A lone aspartate stands out at this site, the only acidic side chain in a patch of hydrophobic residues, glycines and neutral polar groups. The target is an X8 domain-containing protein from Magnoliopsida, possibly just one domain of it, and the binder is a 75-residue helical minibinder. All structures and binding effects here come from computation, and none has been measured.

Target: MVAEAVWCVSKPGVSDQALQKSLDYACGAGADCTPILQNGPCYQPNSVGSHASYAMNSYFQRKNEAGGSCDFSGTATTTSNDPSFGSCTFPATPSHYCDLH

Starting binder: MSEEELEELRNIATQIRIGYRVIARKRGLKPLSLKEMLYEVFDEDEAERYLEIIEENGMEEFFEEMLEELAEELR

Predicted complex (target, then binder):
């Protein structure tokens, strides 16, 4: 069994308004949102979905992937597919806990 | 206003909302004017162009109200 990293990203089809609210919450509650500002490595693609995914994942990883920390009022889902792209590396916490079980 | 200008205004608003929270997290809550926020978030040339777009479209009050709401949320 190989432990897989887990990320928290936006669901497809969620309204921009809902994603903006989740992004705002994540950035205010502990996510590092500097990378999604202009001049940051995660600014492109410039969409609320991409920025919310980064912010929500940053929050999720800072909560050590705790249960419920990827809820965001149903705007987010977990994935084992690395969402990183180009210069933008989504933080991950490779789970050695999975290896211990 | 053009579709391009509308899209740019939406982007400006989104980036200011993010940037305000980054600044509050790093430096604490300090009142920043719309102009100051644009220069914090965007490169100088873009900040000047975006301020012109906001002024030409009469959107100063919208952005100033947004900054007041953000400050109140983070108080």
């Amino acid at each position: 069994m190989v432990a897989e990293a887990v990320w928290c990203v936006s669901k497809p089809g969620v309204s921009d308004q809902a994603l903006q609210k989740s992004l705002d919450y994540a950035c205010g509650a502990g996510a590092d949102c500097t990378p999604i500002l202009q001049n940051g490595p995660c600014y492109q693609p410039n969409s609320v979905g991409s920025h919310a995914s980064y912010a929500m994942n940053s929050y999720f990883q800072r909560k050590n992937e705790a249960g419920g920390s990827c809820d965001f009022s149903g705007t987010a889902t977990t994935t084992s597919n690395d969402p990183s792209f180009g210069s933008c590396t989504f933080p991950a916490t490779p789970s050695h806990y999975c290896d211990l079980h | 206003m053009s579709e391009e200008e509308l899209e740019e205004l939406r982007n400006i608003a989104t980036q200011i909302r993010i940037g305000y929270r980054v600044i509050a997290r790093k430096r604490g809550l300090k009142p920043l004017s719309l102009k100051e926020m644009l220069y914090e978030v965007f490169d100088e040339d873009e900040a000047e162009r975006y301020l012109e777009i906001i002024e030409e479209n009469g959107m100063e009050e919208f952005f100033e109200e947004m900054l007041e709401e953000l400050a109140e949320e983070l108080r």

The binder lays its first helix across the site. Its R17 and R21 form salt bridges with that aspartate, target D24, while its I18 and V22 cover a hydrophobic patch made of target L23, C33, I36 and L37. Binder F42, D43 and E46 meet the target loop carrying Q38 and N39. Every change below is made to the binder and compared with the incumbent, the best design up to that point, beginning with the starting sequence.

## Design 1: N11Q/R25I

N11Q/R25I is predicted to be harmful. In the incumbent's first helix, N11 hydrogen-bonds to target Y43 and N46, and R25 to the backbone of target G30. Glutamine pushes the amide farther out, and isoleucine has no side-chain donor. Either could matter, but the variant has no reliable pose to inspect.

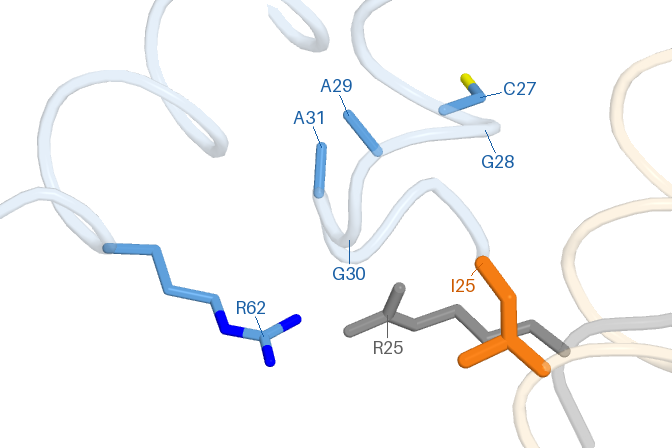
R25I near target C27, G30 and R62; close-ups show the old side chain in gray, the new one in orange and target residues in blue. These views use one predicted model apiece and draw its polar contacts as dashes; some don't hold up in repeat predictions, and the text doesn't count them.

## Design 2: G19V/F42M

With G19V/F42M, computed binding goes down. Binder G19 only grazes target L37, and loop residue F42 rests against target Q38. Valine may crowd a tight spot, or methionine may be a poor substitute for a flat ring. The modelled placement is too uncertain to say which.

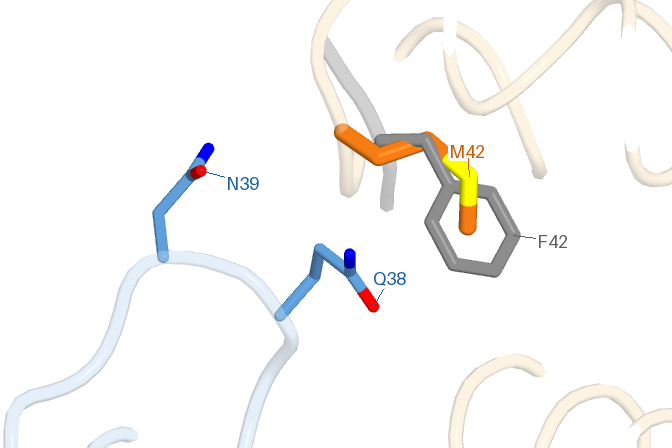
F42M beside target Q38 and N39.

## Design 3: T14A/D43L

T14A/D43L is predicted to be harmless, though no improvement. Binder T14 hardly reaches target Q20, so alanine has little to lose. In the loop, L43 replaces the aspartate's hydrogen bond to target N39 with packing against the same residue. That bond looks dispensable here, and the incumbent stays.

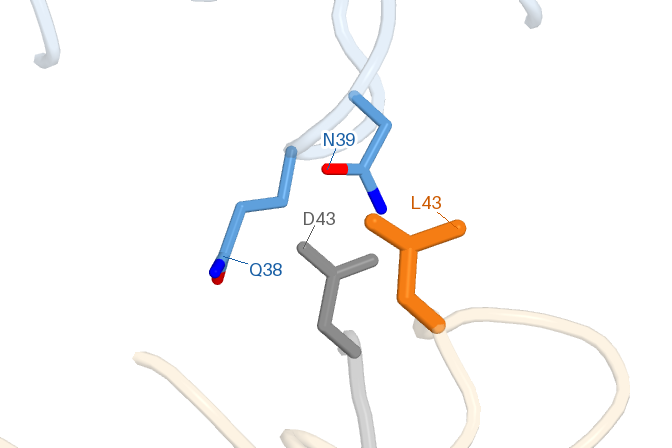
D43L with target Q38 and N39.

## Design 4: R25K/F42W

The pair R25K/F42W is computed to be unfavorable. Lysine keeps the charge but lacks the broad guanidinium group that R25 offers the backbone of target G30. Tryptophan puts a larger ring where F42 meets target Q38. Both changes are chemically conservative, yet no dependable pose emerges.

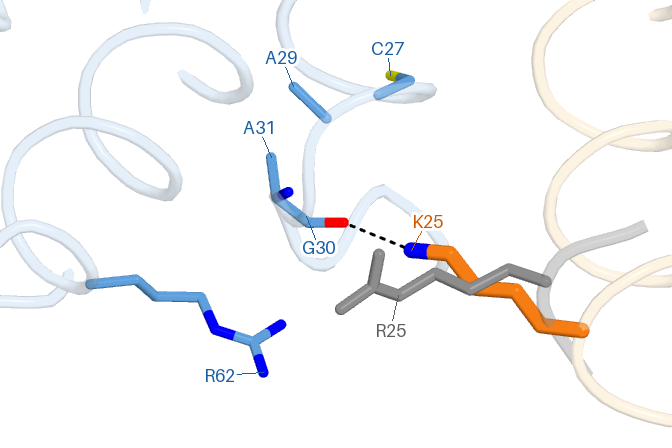
R25K near target C27, G30 and R62.

## Design 5: N11I/R25D

Computed binding falls with N11I/R25D. Isoleucine cannot make the hydrogen bonds from binder N11 to target Y43 and N46. Aspartate at 25 would relieve the like-charge pairing with target R62, but cannot donate to the G30 backbone. The pose is unresolved, so the importance of that donor remains an inference.

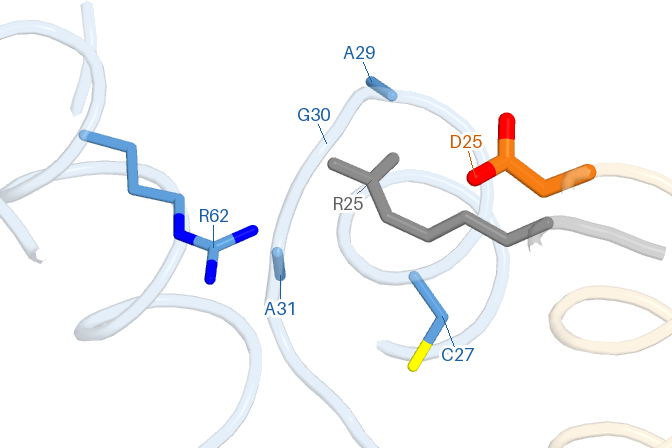
R25D with target G30, A31 and R62.

## Design 6: T14K/R17Y/D43N

T14K/R17Y/D43N is predicted to be very harmful. Tyrosine cannot keep binder R17's salt bridge with target D24, which makes it a plausible culprit. However, lysine also adds length and charge near target Q20, and asparagine neutralizes the partner of target N39. With no credible pose, these effects cannot be separated.

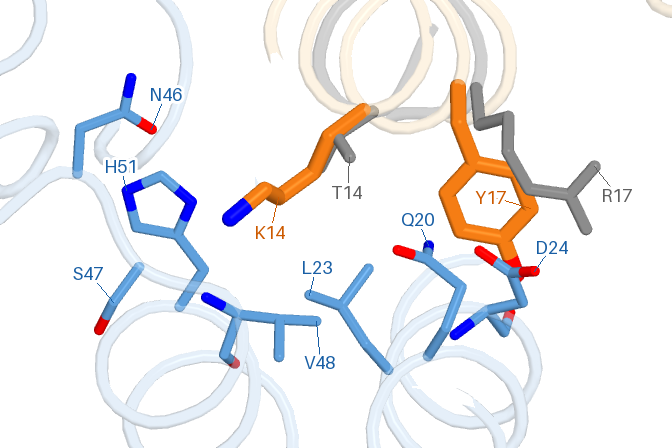
T14K and R17Y, laid onto the incumbent's pose, with target Q20, L23 and D24.

## Design 7: T14R/R21K/D43F

For T14R/R21K/D43F, computed binding drops sharply. Binder R21 both pairs with target D24 and lies against D24 and C27, a fit that lysine may not reproduce. Phenylalanine removes the hydrogen bond to target N39, and arginine greatly enlarges position 14. The variant cannot be placed with confidence, so no single change takes the blame.

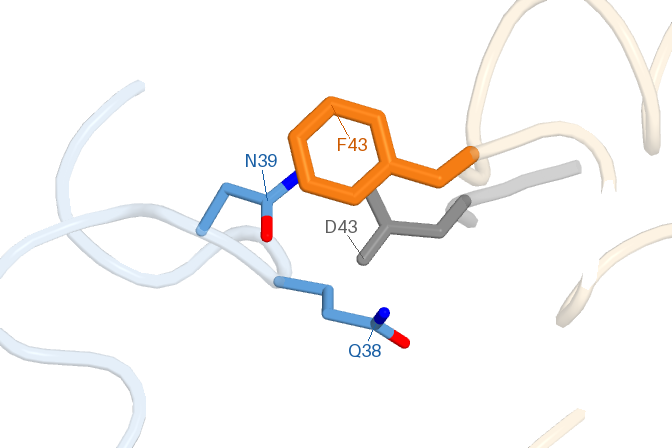
D43F, laid onto the incumbent's pose, beside target Q38 and N39.

## Design 8: Q15F/F42L/E46V

Q15F/F42L/E46V is computed to be strongly unfavorable. Binder Q15 hydrogen-bonds to the backbone of target I36 and Q38 while packing on L37 and Y43, and phenylalanine cannot satisfy those backbone groups. The other changes remove the ring and the carboxylate that meet target Q38. The pose is uncertain, but stripping so many partners from one loop probably costs a lot.

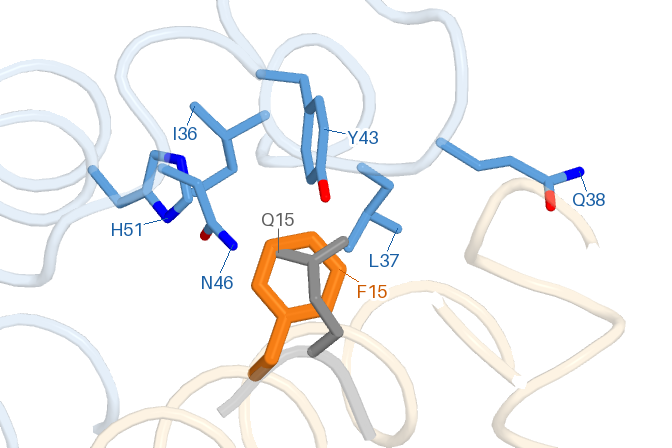
Q15F among target I36, L37, Q38 and Y43.

## Design 9: I18T/V41T

A large fall in computed binding follows I18T/V41T. Binder I18 sits on target L23, I36 and L37, whereas V41, in the second helix, only brushes L37 and Q38. A smaller, polar residue on the hydrophobic patch is the likelier problem, although there is no trustworthy pose to support this.

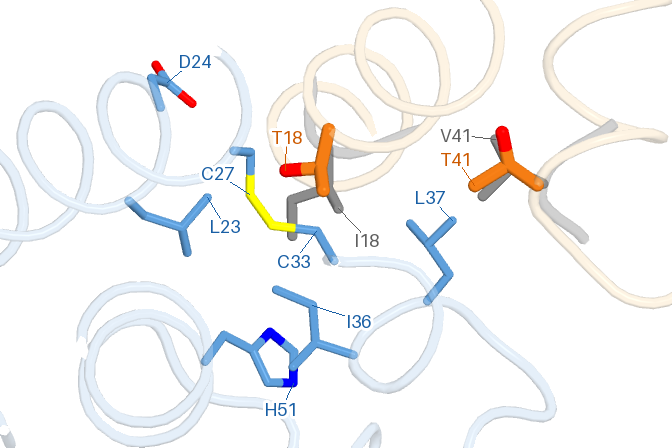
I18T and V41T with target L23, I36 and L37.

## Design 10: N11D/T14R/E55R

N11D/T14R/E55R is predicted to be very helpful and becomes the incumbent. Where threonine barely reached the target, R14 packs against target L23, S47 and V48 and hydrogen-bonds to H51 and to N46, including its backbone. Arginine suits such a spot, with a long stem for packing and a tip rich in donors.

Binder D11 keeps the bond to target N46 but not Y43, and R55 makes no lasting contact. Elsewhere, binder R25 gains a bond to the target C27 backbone and is no longer close to R62, while binder E46 loses its bond to Q38. R14 is the likeliest source of the gain, but it is not tested alone, and design 7 shows that it does not guarantee one.

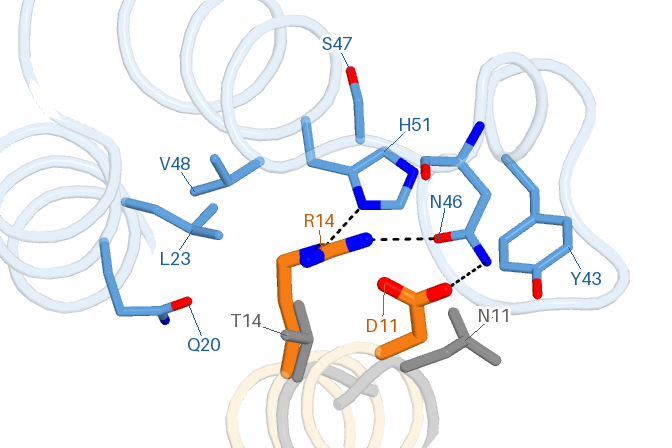
T14R and N11D with target L23, N46, S47, V48 and H51.

## Design 11: D11N/R14Y/R21Q

With D11N/R14Y/R21Q, computed binding goes down steeply. Binder N11 still bonds to target N46. Y14 packs on target Q20, L23, V48 and H51 and bonds to H51, but misses N46. Q21 keeps its packing and finds the target G28 backbone, yet gives up the D24 salt bridge, and binder Q15 loses its bond to the I36 backbone. Good packing apparently cannot replace the arginines' polar contacts.

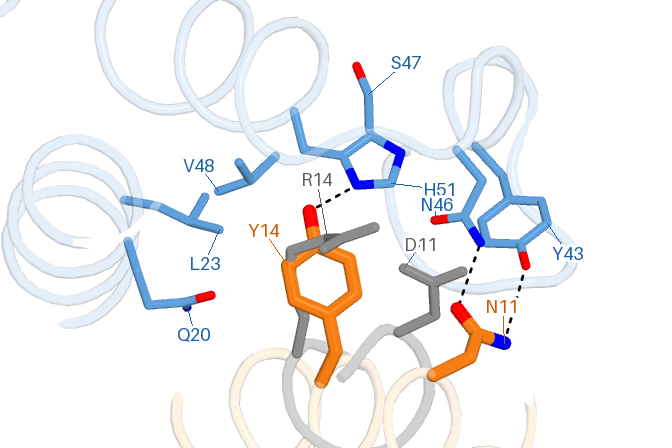
R14Y and D11N with target Q20, N46, V48 and H51.

## Design 12: R17K/R21N

R17K/R21N is computed to be unfavorable. Binder K17 preserves the salt bridge with target D24, but the short, neutral N21 touches only C27. Other contacts slip too: binder R14 loses the target N46 backbone, I18 loses L23 and D43 loses N39. Leaving D24 without its partner at 21 may loosen the whole helix.

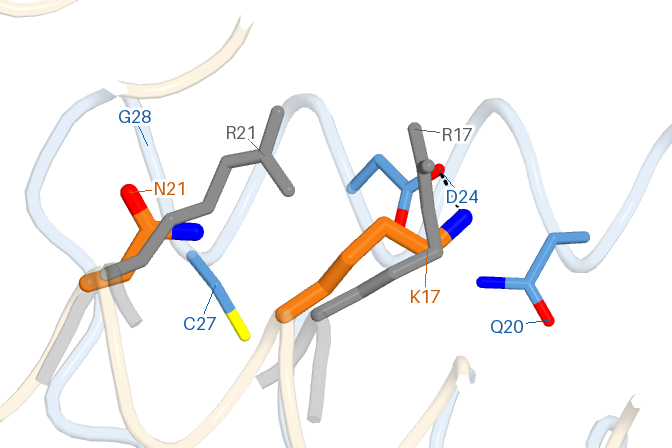
R21N and R17K near target D24 and C27.

## Design 13: L6R/D11A

Computed binding holds about level with L6R/D11A, and the incumbent is kept. Binder position 6 has no steady contact with either side chain. A11 gives up the hydrogen bond to target N46 at no evident cost, perhaps because binder R14 already engages that residue.

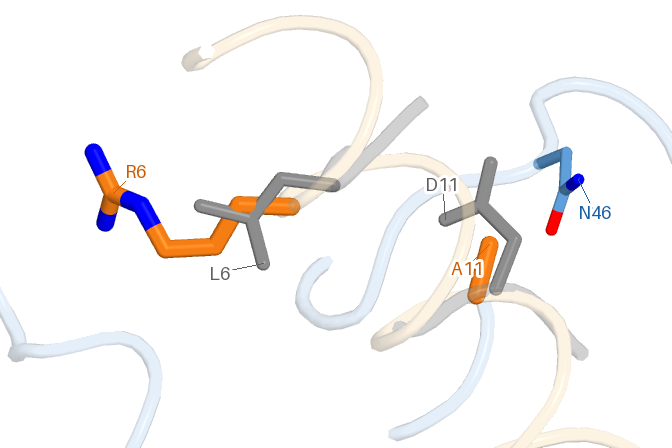
D11A and L6R, with target N46.

## Design 14: F42I/D43V

F42I/D43V is predicted to be harmful. Binder I42 still packs on target Q38, and V43 keeps a main-chain bond to Q38 while trading the N39 hydrogen bond for packing. Binder R14 also loses the target N46 backbone. Since design 3 tolerates a similar trade at 43, the lost ring or the two beta-branched residues in the loop are better suspects.

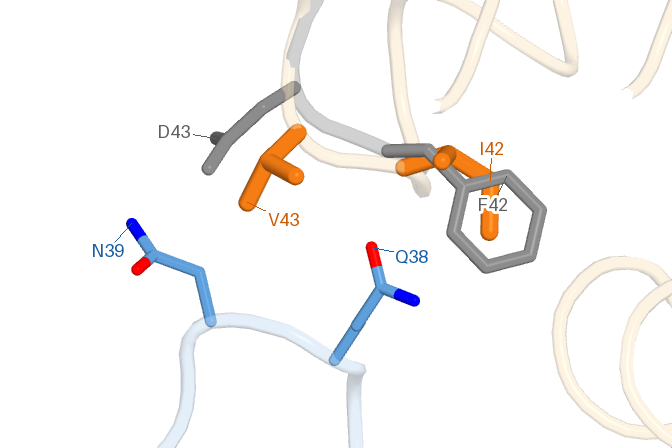
D43V and F42I beside target Q38 and N39.

## Design 15: E46D/F62E

Computed binding goes up with E46D/F62E, making this the new incumbent. In the third helix, E46 hardly touches target Q38, whereas the shorter D46 hydrogen-bonds to it, possibly because its carboxylate is better positioned. Binder position 62, in the fourth helix, makes no steady target contact before or after, though it may contribute indirectly.

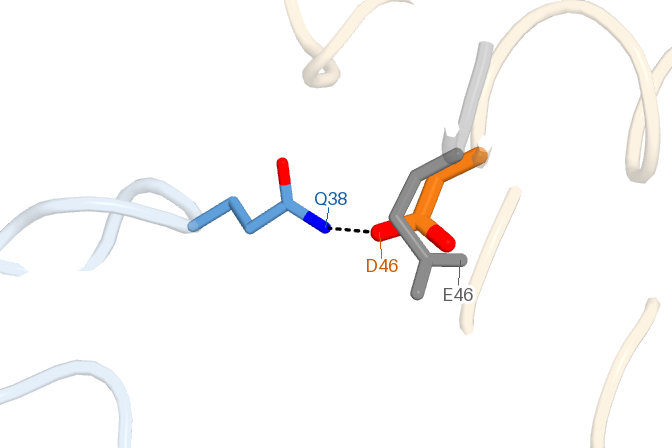
E46D with target Q38.

## Design 16: S2T/D46T

S2T/D46T comes out as unfavorable in the computation. Binder position 2 stays out of contact, and T46 both hydrogen-bonds to target Q38 and packs on it. The contacts do not explain the decline, although a carboxylate may be a better partner for that amide than a hydroxyl.

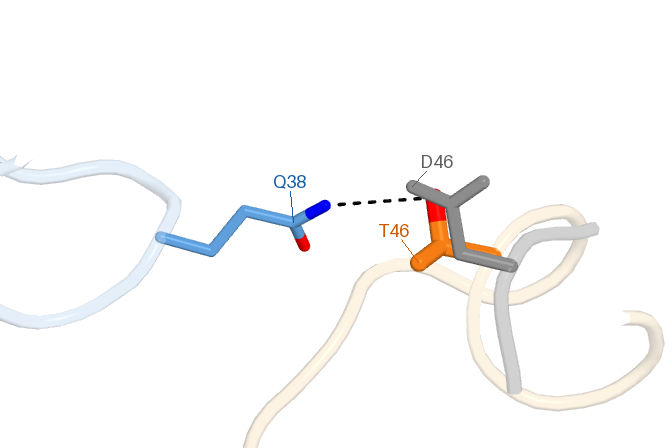
D46T beside target Q38.

## Design 17: R14K/D43T

The prediction for R14K/D43T is that it is very harmful. Binder K14 bonds to target N46 and H51, but loses the N46 backbone and the packing on L23, S47, V48 and H51. T43 barely reaches target N39 and drops the main-chain bond to Q38. Binder Q15 and I18 also lose contacts, and R25 is again near target R62. Positive charge alone seems insufficient at 14, though the loop change may share responsibility.

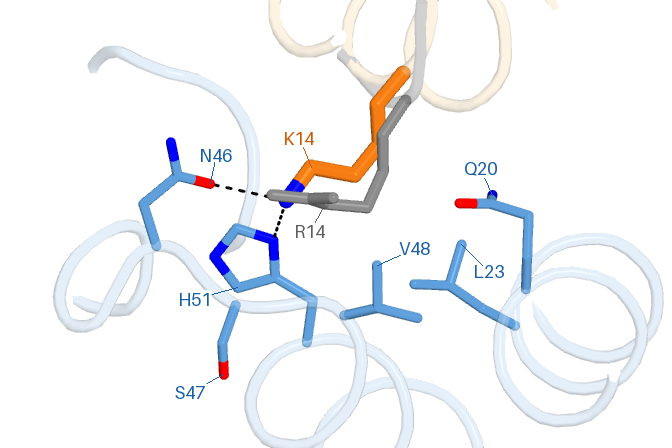
R14K among target L23, N46, V48 and H51.

## Design 18: R21N/Y50F

R21N/Y50F sends computed binding down. Binder N21 again keeps target C27 but loses its packing and salt bridge with D24, while F50 gives up only a faint contact with Q38. Together with design 12, this suggests that position 21 needs reach and charge.

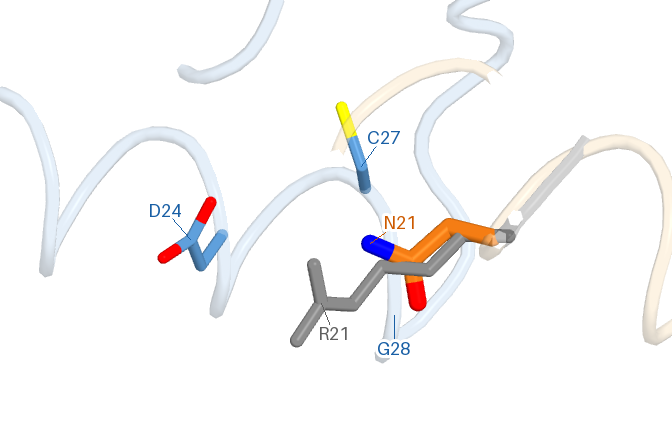
R21N with target D24, C27 and G28.

## Design 19: L29F/L32M

L29F/L32M is predicted to be helpful and is carried forward. Both positions lie in the binder loop after the first helix, and neither has a steady target contact before or after. The contacts cannot account for the gain; better packing within the binder is one possibility.

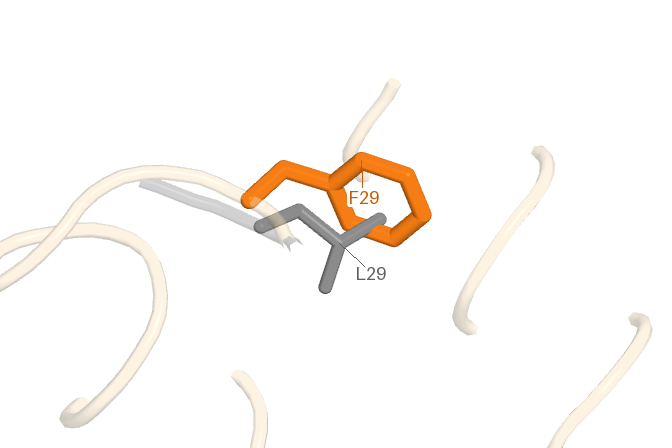
L29F, with no target residue close enough to be drawn.

## What this target wants

The best design overall is design 19, which carries N11D/T14R/L29F/L32M/E46D/E55R/F62E. It has a confidently modelled interface and is predicted to bind far better than the start.

Final binder: MSEEELEELRDIARQIRIGYRVIARKRGFKPMSLKEMLYEVFDEDDAERYLEIIRENGMEEEFEEMLEELAEELR

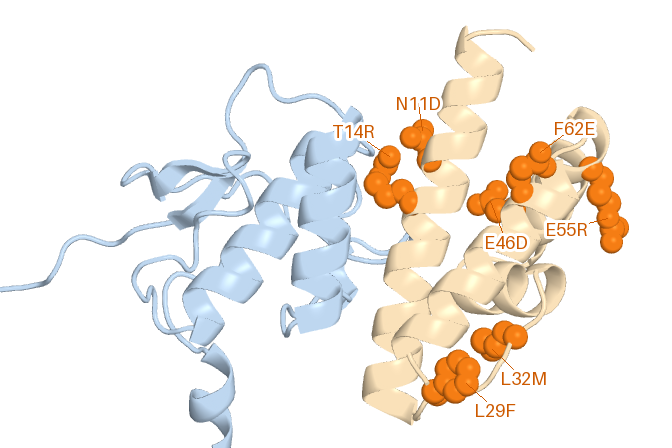
The final complex, with the target in pale blue, the binder in pale orange and side chains that differ from the start as orange spheres.

The predictions favor a first helix that carries most of the interface. Arginine at 14 combines packing on target L23, S47 and V48 with hydrogen bonds to N46 and H51. Glutamine at 15 serves the backbone of target I36 and Q38. Positive side chains at 17 and 21, preferably arginines, pair with target D24, and hydrophobic I18 and V22 cover the patch around target C33 and L37. At the helix end, binder R25 bonds to the backbone of target C27 and A31, and binder K26 to T34.

Against the target's Q38 and N39, the favored binder residues are phenylalanine at 42 and aspartate at 43 and 46. Positions 11 and 43 tolerate some substitutions.

The predictions argue against lysine or tyrosine in place of R14, a short or neutral residue at 21, a polar one at 18, and replacing Q15, R25 or F42. Every design combines several changes, so these preferences are inferred from patterns and none is established for a single residue.